A binder at this site on the OsmC-like protein of Brevibacillus faced a mixed chemical surface: exposed β-strands, flanked by helices, where hydrophobic side chains lay among acids and bases. Covering such a surface means displacing water, and every polar group that loses water needs a new partner.

Target sequence: MQFTQMNQNLQTTLPYGNLTISSDRQQGFKPIDLLVSAIAGCSQIVFTRILEKKRISYNSLTLHVDAVQSENAPNPLTKISLIYTITGSDLVQEKLDKALRLVPPNCTIIQSLHPNTEVVEQVIISKA

Starting nanobody: EVQLLESGGGLVQPGGSLRLSCAASGFTFKENFMSWVRQAPGKGPEWVSGIMFKSGNTYYADSVKGRFTISRDNSKNTLYLQMNSLRAEDTAVYYCAKEGPLRSRDDGFYYRGQGTLVTVSS

Here is the predicted structure of the unmutated complex.
């Protein structure tokens, strides 16, 4: 991958499309938001694969994410909470919880985080 | 150590309102997803509502959506549940719940208080 600097921003072309990275959210993606998005994406990909393997059918799956950075410079990620809401007709909470517990050990991005970074995952059954 | 103290339960008539409070200590409240969970007599725990700590997004079980409102005051380390249009089916012990690392508990939630009883009866 090649990244090119433009007006304090960094640009690259990835296989899916162009990516602009910036310290200003109005001009591009902040590095921390890309890190959070990578964690969320990896978690969801693994979770949906596990759900499919266990033959758990669902109508919708939404992931909600909040992250905490240390107040001490350079402000590293110290915690990320990943909250899934899932809809479906035959969902069983205990089966979902067991499936979700398999995500962190099988998620490359979570396993790549600093050991002190707290990752919390929860799944909530919702009808809408 | 994590401590959660629920209050505000009581006896109320159908259609009435109650406001529950949860005083939290022993953890960084403003950095945690918080939930209300309830347990009716003879039934398992039911997740009721949750609230994010940064975005402030709120989530509700379908059975309470439109009637209950979760909120938090991070300056007072307090979680709230405003319950309106109460029904007999809402009768339960209500628990404040803190998220935890990977769920391993039988009740489906890592940390909860002793609960506060809400009885909806005419």

All structures and outcomes here were computed, and none was measured. Each step mutated the best design so far, the incumbent. Residues are numbered sequentially along each chain, not by an antibody scheme.

## Step 1: M52K

M52K replaced a CDR2 methionine that lay against the target's H64, V65, D66 and I83. The modelled interface deteriorated sharply, and no reliable pose emerged. Although the target's acidic D66 was nearby, burying a charge here probably cost too much.

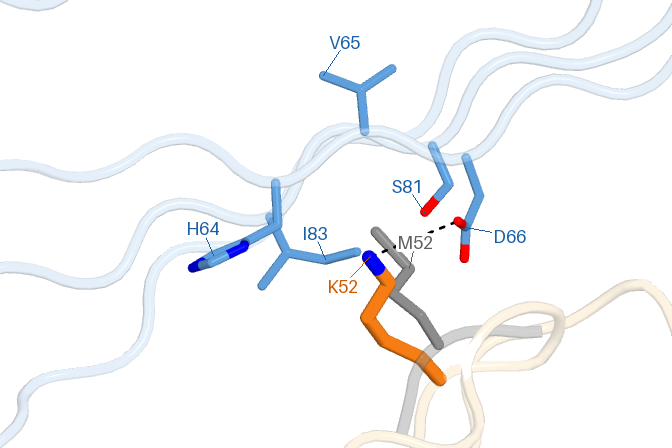
M52K, with the old side chain in gray, the new one in orange and target residues H64, V65, D66, S81 and I83 in blue. Only one of the repeated predictions is pictured each time, with dashes for its possible hydrogen bonds; only those that persist from model to model count as bonds in the text.

## Step 2: F33M

F33M removed a CDR1 ring that rested on the target's I83 and I124. Predicted binding was essentially unchanged, so the start remained the incumbent. In a shifted pose, methionine kept only the I83 contact, while the binder's Y59 gained packing on the target's I83 and T85, perhaps compensating.

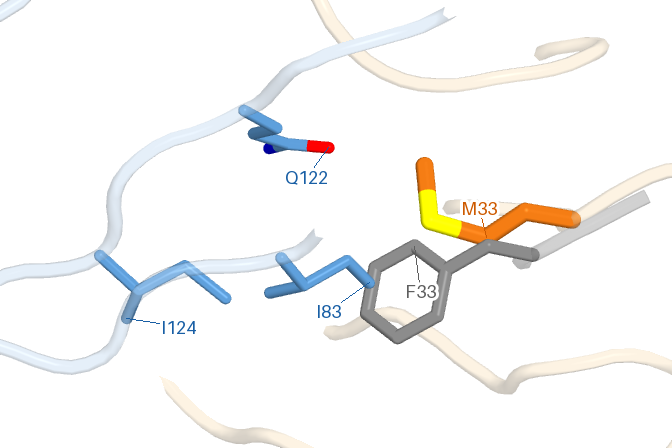
F33M beside target residues I83, Q122 and I124.

## Step 3: M52N

M52N put a short amide where methionine had spanned the target's H64 and I83. This was a far poorer predicted binder, with no dependable placement on the target. Since a neutral polar residue fared as lysine had, the position probably needed hydrophobic packing.

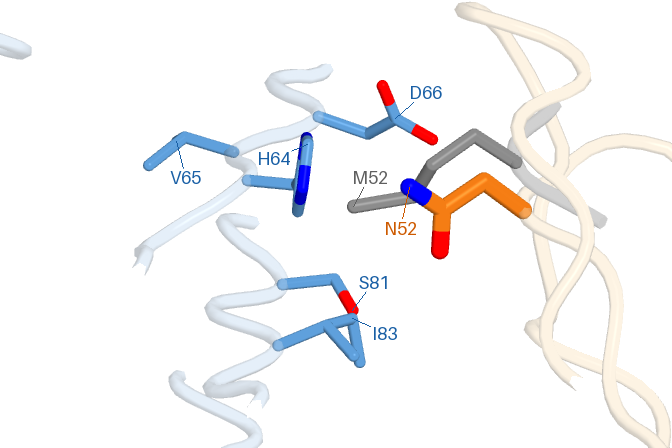
M52N with target residues H64, V65, D66, S81 and I83.

## Step 4: P101G+D106G+D107Q

In CDR3, P101 had grazed the target's E118, V119 and V120, while neither aspartate had a steady partner. The combination was predicted to boost binding and became the incumbent.

The pose shifted, bringing G106 and Q107 lightly against the target's R101 and E121, and the binder's K54 gained a hydrogen bond to the backbone of target A67. Greater loop flexibility or less negative charge near the target's glutamates may have helped.

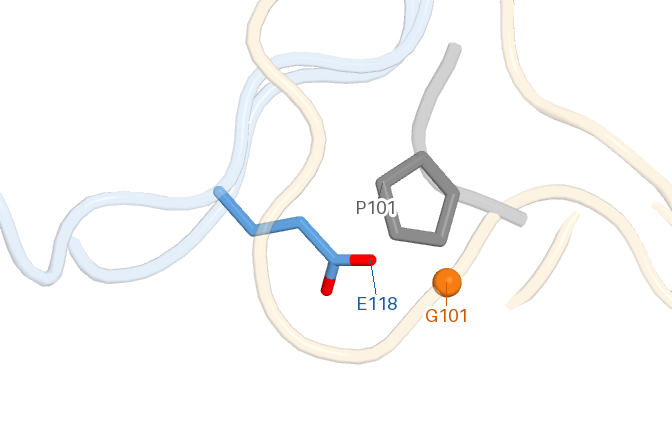
P101G near target E118, with the old binder laid onto the new pose.

## Step 5: R105Q

R105Q replaced a CDR3 arginine that hydrogen-bonded to the target backbone at I110, H114 and P115. The modelled interface improved, and the mutation was kept. Glutamine settled against the target's L100, R101, P104 and E121 instead. A shorter side chain may have let the loop sit more comfortably between helix and strand, outweighing the lost bonds.

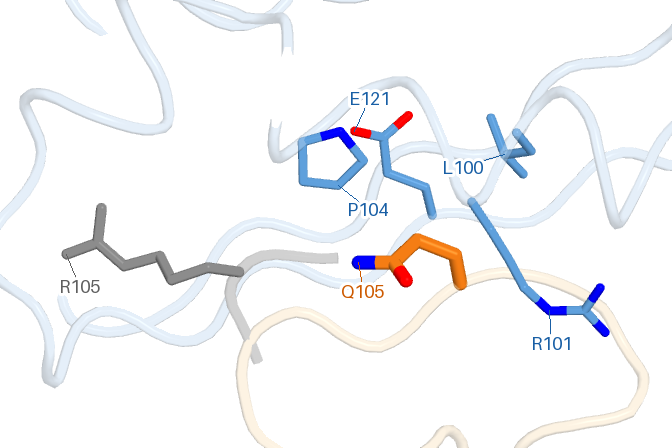
R105Q among target residues L100, R101, P104 and E121, with the old binder laid onto the new pose.

## Step 6: G101A

G101A added a methyl group where CDR3 skimmed the target's E118, V119 and V120. It was expected to reduce affinity greatly. Alanine packed against E118, but the binder's L102 lost its contacts with target N116 and E118, and its neighbor R103 changed backbone partners. The loop probably needed the tight approach or backbone angles that glycine allows.

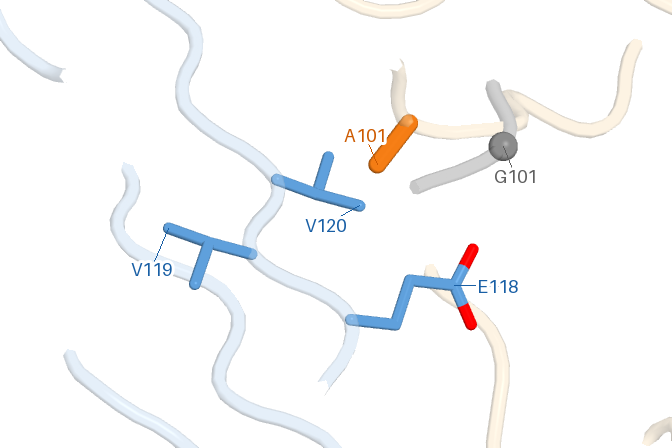
G101A beside target residues E118, V119 and V120.

## Step 7: M52Y+F53N+G100K

The binder's M52 and F53 had together covered the target's V65, D66, V68, S81 and I83, while G100 brushed target E118 and V120. The variant was a much poorer predicted binder and had no trustworthy pose. Crowding at 52, the missing ring at 53 and a long charged chain at 100 were all plausible causes.

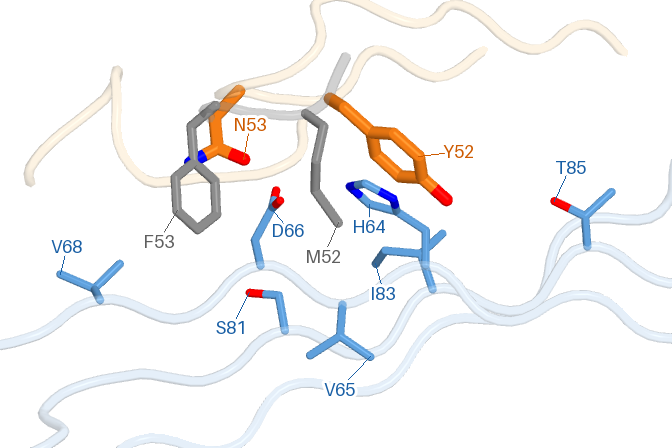
M52Y and F53N with target residues including H64, D66, V68 and I83.

## Step 8: F33I+S35Y+R103N

The binder's F33 had touched target I83 and Q122, and S35 had no regular contact. Its R103 had leaned on target I110 and V119 and bonded to the backbone at T117 and V119. These mutations were predicted to diminish binding.

Y35 reached the target's I83, Q122 and I124 in a shifted pose, and I33 still met I83, but N103 merely grazed target R101. The new CDR1 packing apparently could not repay the loss of a CDR3 anchor.

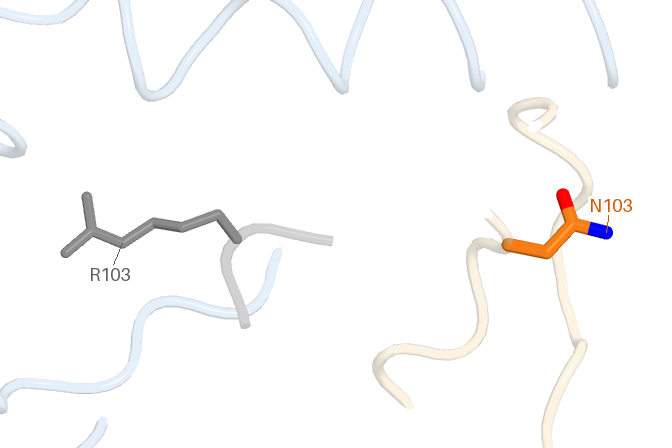
R103N, with the old binder laid onto the new pose and no target residue close enough to draw.

## Step 9: S55D+G100R+Q105R+G108S

The binder's S55 had bonded through its backbone to target D66, and Q105 had lain against target L100, R101, P104 and E121. Both glycines had made only glancing contact. The modelled interface deteriorated badly.

D55 placed a negative charge beside the target's D66, R105 retained little contact, and the binder's E99 lost its salt bridge to target K79. Repulsion and a disturbed CDR3 may both have contributed.

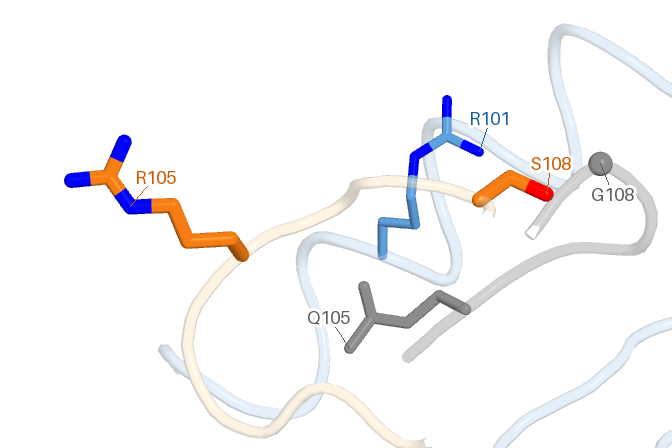
Q105R and G108S near target R101, with the old binder laid onto the new pose.

## Step 10: E99A

E99A removed a CDR3 glutamate that formed a salt bridge with the target's K79, hydrogen-bonded to S81 and rested on V120. It was predicted to diminish binding severely. Alanine made none of those contacts and touched target Q122 instead. As a lone mutation, it suggested that pairing K79 with an acid was a major support of the interface.

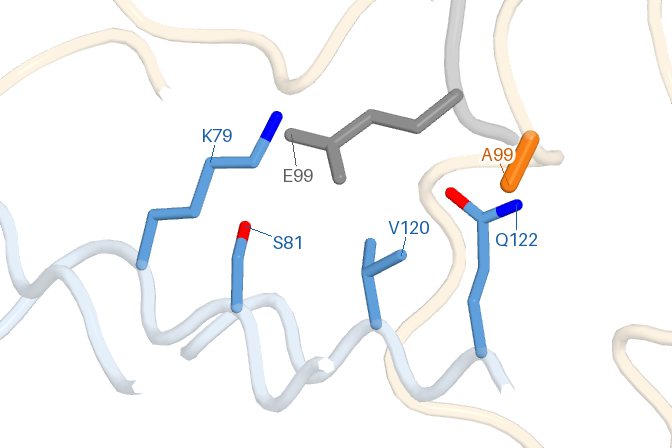
E99A with target residues K79, S81, V120 and Q122.

## Step 11: E31I+K54L+E99Y+S104N

The binder's E31, K54 and E99 had met target V68, D66 and K79, respectively, and S104 had paired backbone to backbone with target V119 and E121. The result was a far poorer predicted binder.

I31 and L54 preserved their predecessors' main contacts, but Y99 lost the salt bridge, and N104 traded backbone pairing for a hydrogen bond to target Q111. The CDR3 changes were therefore the likelier culprits.

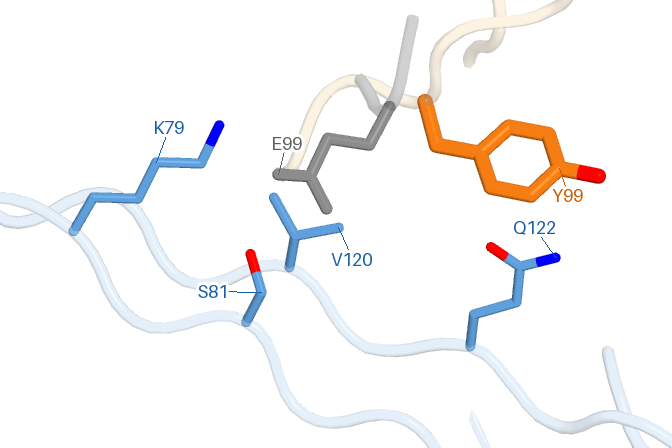
E99Y with target residues K79, S81, V120 and Q122.

## Step 12: E31D+Y110L

In CDR1, E31 had rested on target V68 and bonded through its backbone to K79, while Y110 in CDR3 had no lasting contact. The pair was expected to enhance affinity and was carried forward. D31 kept the same contacts, and L110 only brushed target Q122, so the contacts did not explain the gain.

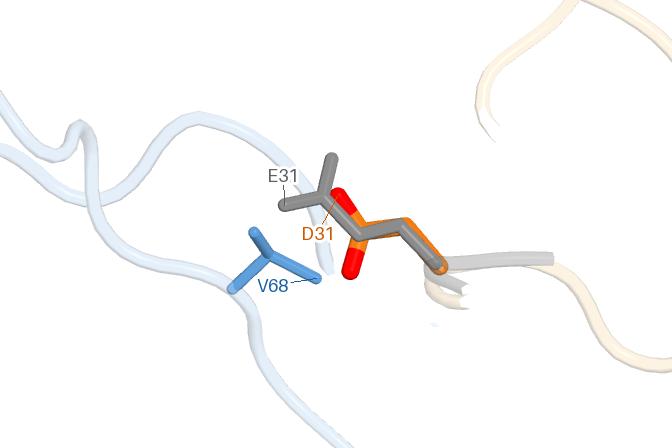
E31D beside target V68.

## Step 13: M52Y+L102Y

The binder's M52 had covered target H64, V65, D66 and I83, and L102 had touched target N116 and E118. With both tyrosines, the modelled interface deteriorated steeply.

Y102 found new partners, including target P104, Q111 and V119. However, the pose shifted, Y52 kept only H64 and I83, and CDR2 lost hydrogen bonds to target H64 and D66. A rigid ring at 52 may have pried that loop away.

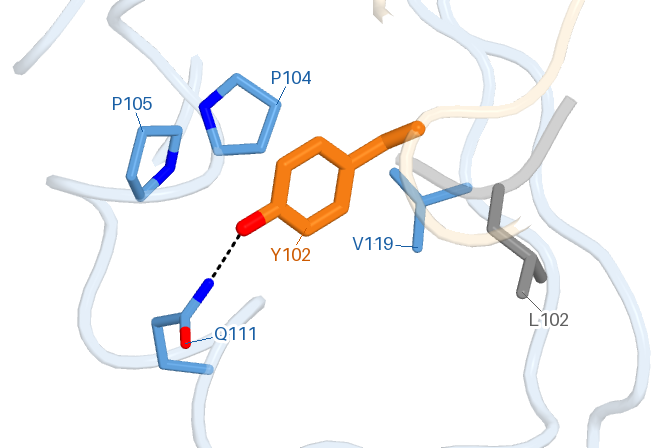
L102Y with target residues P104, P105, Q111 and V119, with the old binder laid onto the new pose.

## Step 14: N57I+E99D+L102K+Q105A

The binder's N57 had hydrogen-bonded to target H64, and E99 had paired with target K79. Its L102 had lain on target N116 and E118, and Q105 on target L100, R101 and P104. This better predicted binder became the incumbent.

I57 packed against H64, and D99 kept the salt bridge despite sitting near the like-charged E118. K102 made backbone hydrogen bonds with target E118 and V119, and A105 made one with R101. Closer backbone engagement may explain the gain, though no single mutation could be credited.

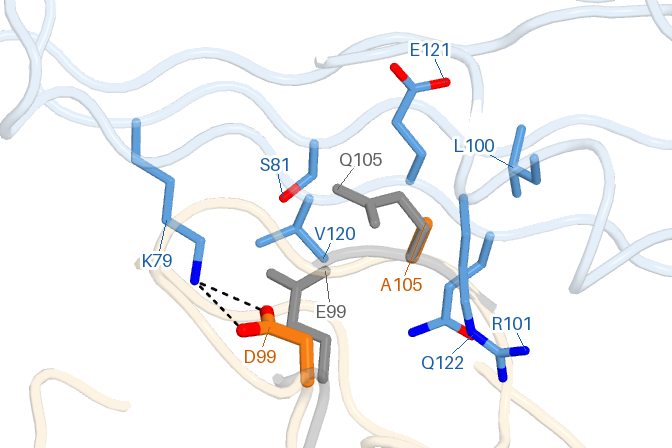
Q105A and E99D with target residues including K79, L100, R101, V120 and E121.

## Step 15: Y59N+S104Y

In CDR2, Y59 had hydrogen-bonded to target H64 and covered I83 and I124. In CDR3, S104 had paired with the target backbone at V119 and E121. The mutations were expected to reduce affinity greatly.

Y104 kept that pairing, although its neighbor A105 lost a bond to target R101. N59 bonded to target T85 but gave up H64 and I83. Losing the ring at 59 was a likely cause, with bulk at 104 possibly adding to it.

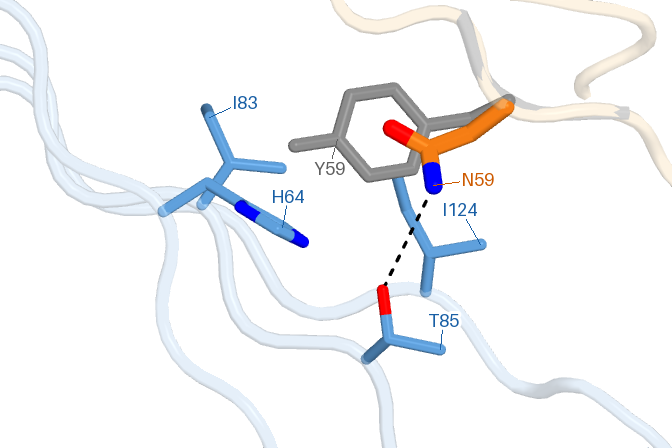
Y59N with target residues H64, I83, T85 and I124.

## Step 16: G106R

G106R replaced a CDR3 glycine whose backbone bonded to that of target E121. It was predicted to diminish binding. Despite its opposite charge, arginine hardly touched E121, and backbone bonds were lost at binder positions 102, 105 and 106. Loop shape seemed to matter more here than charge matching.

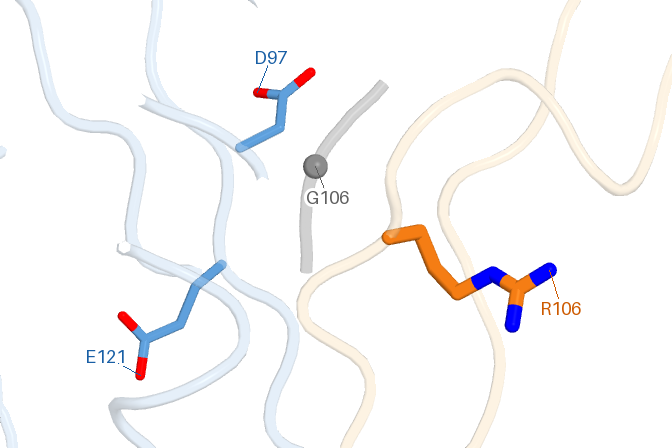
G106R near target residues D97 and E121.

## Step 17: D31V+D99Y+G106Y

The binder's D31 had touched target V68, D99 had paired with target K79, and G106 had bonded to the backbone of target E121. The modelled interface deteriorated heavily. V31 held its contact, but Y99 lost the salt bridge and Y106 had no steady partner. Those losses, echoing earlier steps, probably drove the result.

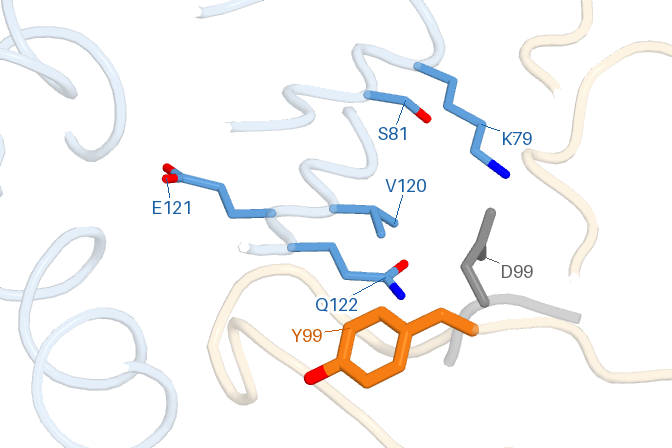
D99Y with target residues K79, S81, V120, E121 and Q122.

## What this target wants

The best design came from step 14 and was a far better predicted binder than the start. It carried E31D+N57I+E99D+P101G+L102K+R105A+D106G+D107Q+Y110L.

Final sequence: EVQLLESGGGLVQPGGSLRLSCAASGFTFKDNFMSWVRQAPGKGPEWVSGIMFKSGITYYADSVKGRFTISRDNSKNTLYLQMNSLRAEDTAVYYCAKDGGKRSAGQGFLYRGQGTLVTVSS

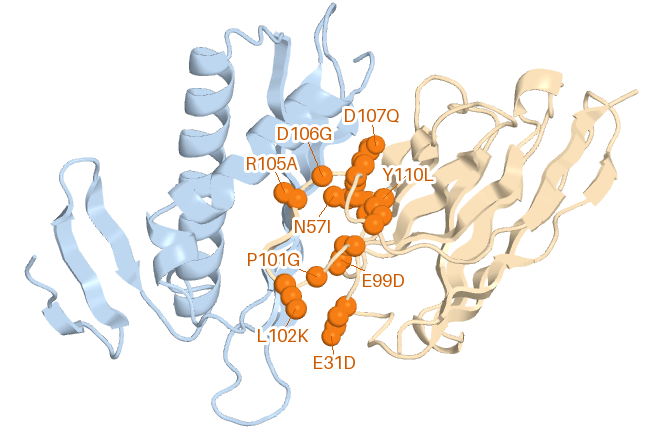
The final complex, with the target in pale blue, the binder in pale orange and side chains that differ from the start as orange spheres.

The predictions favored hydrophobic cover over the target's strands around H64, V68, I83 and I124. The binder supplied it with a flexible methionine at 52 and aromatic rings at 53 and 59, although those rings were never changed alone. Position 33 accepted phenylalanine or methionine.

In CDR3, the predictions favored an acid at 99, either glutamate or aspartate, facing the target's K79, and a backbone able to pair with target V119 and E121. That arrangement went with glycines at binder positions 101 and 106, arginine at 103, serine at 104, and glutamine or alanine in preference to arginine at 105.

The clearest things to avoid in these models were a polar or charged residue at 52, loss of the acid at 99, and added side chains at 101 or 106. Combined mutations also argued, less directly, against tyrosine at 52, long basic residues at 100, and an acid at 55 beside the target's D66.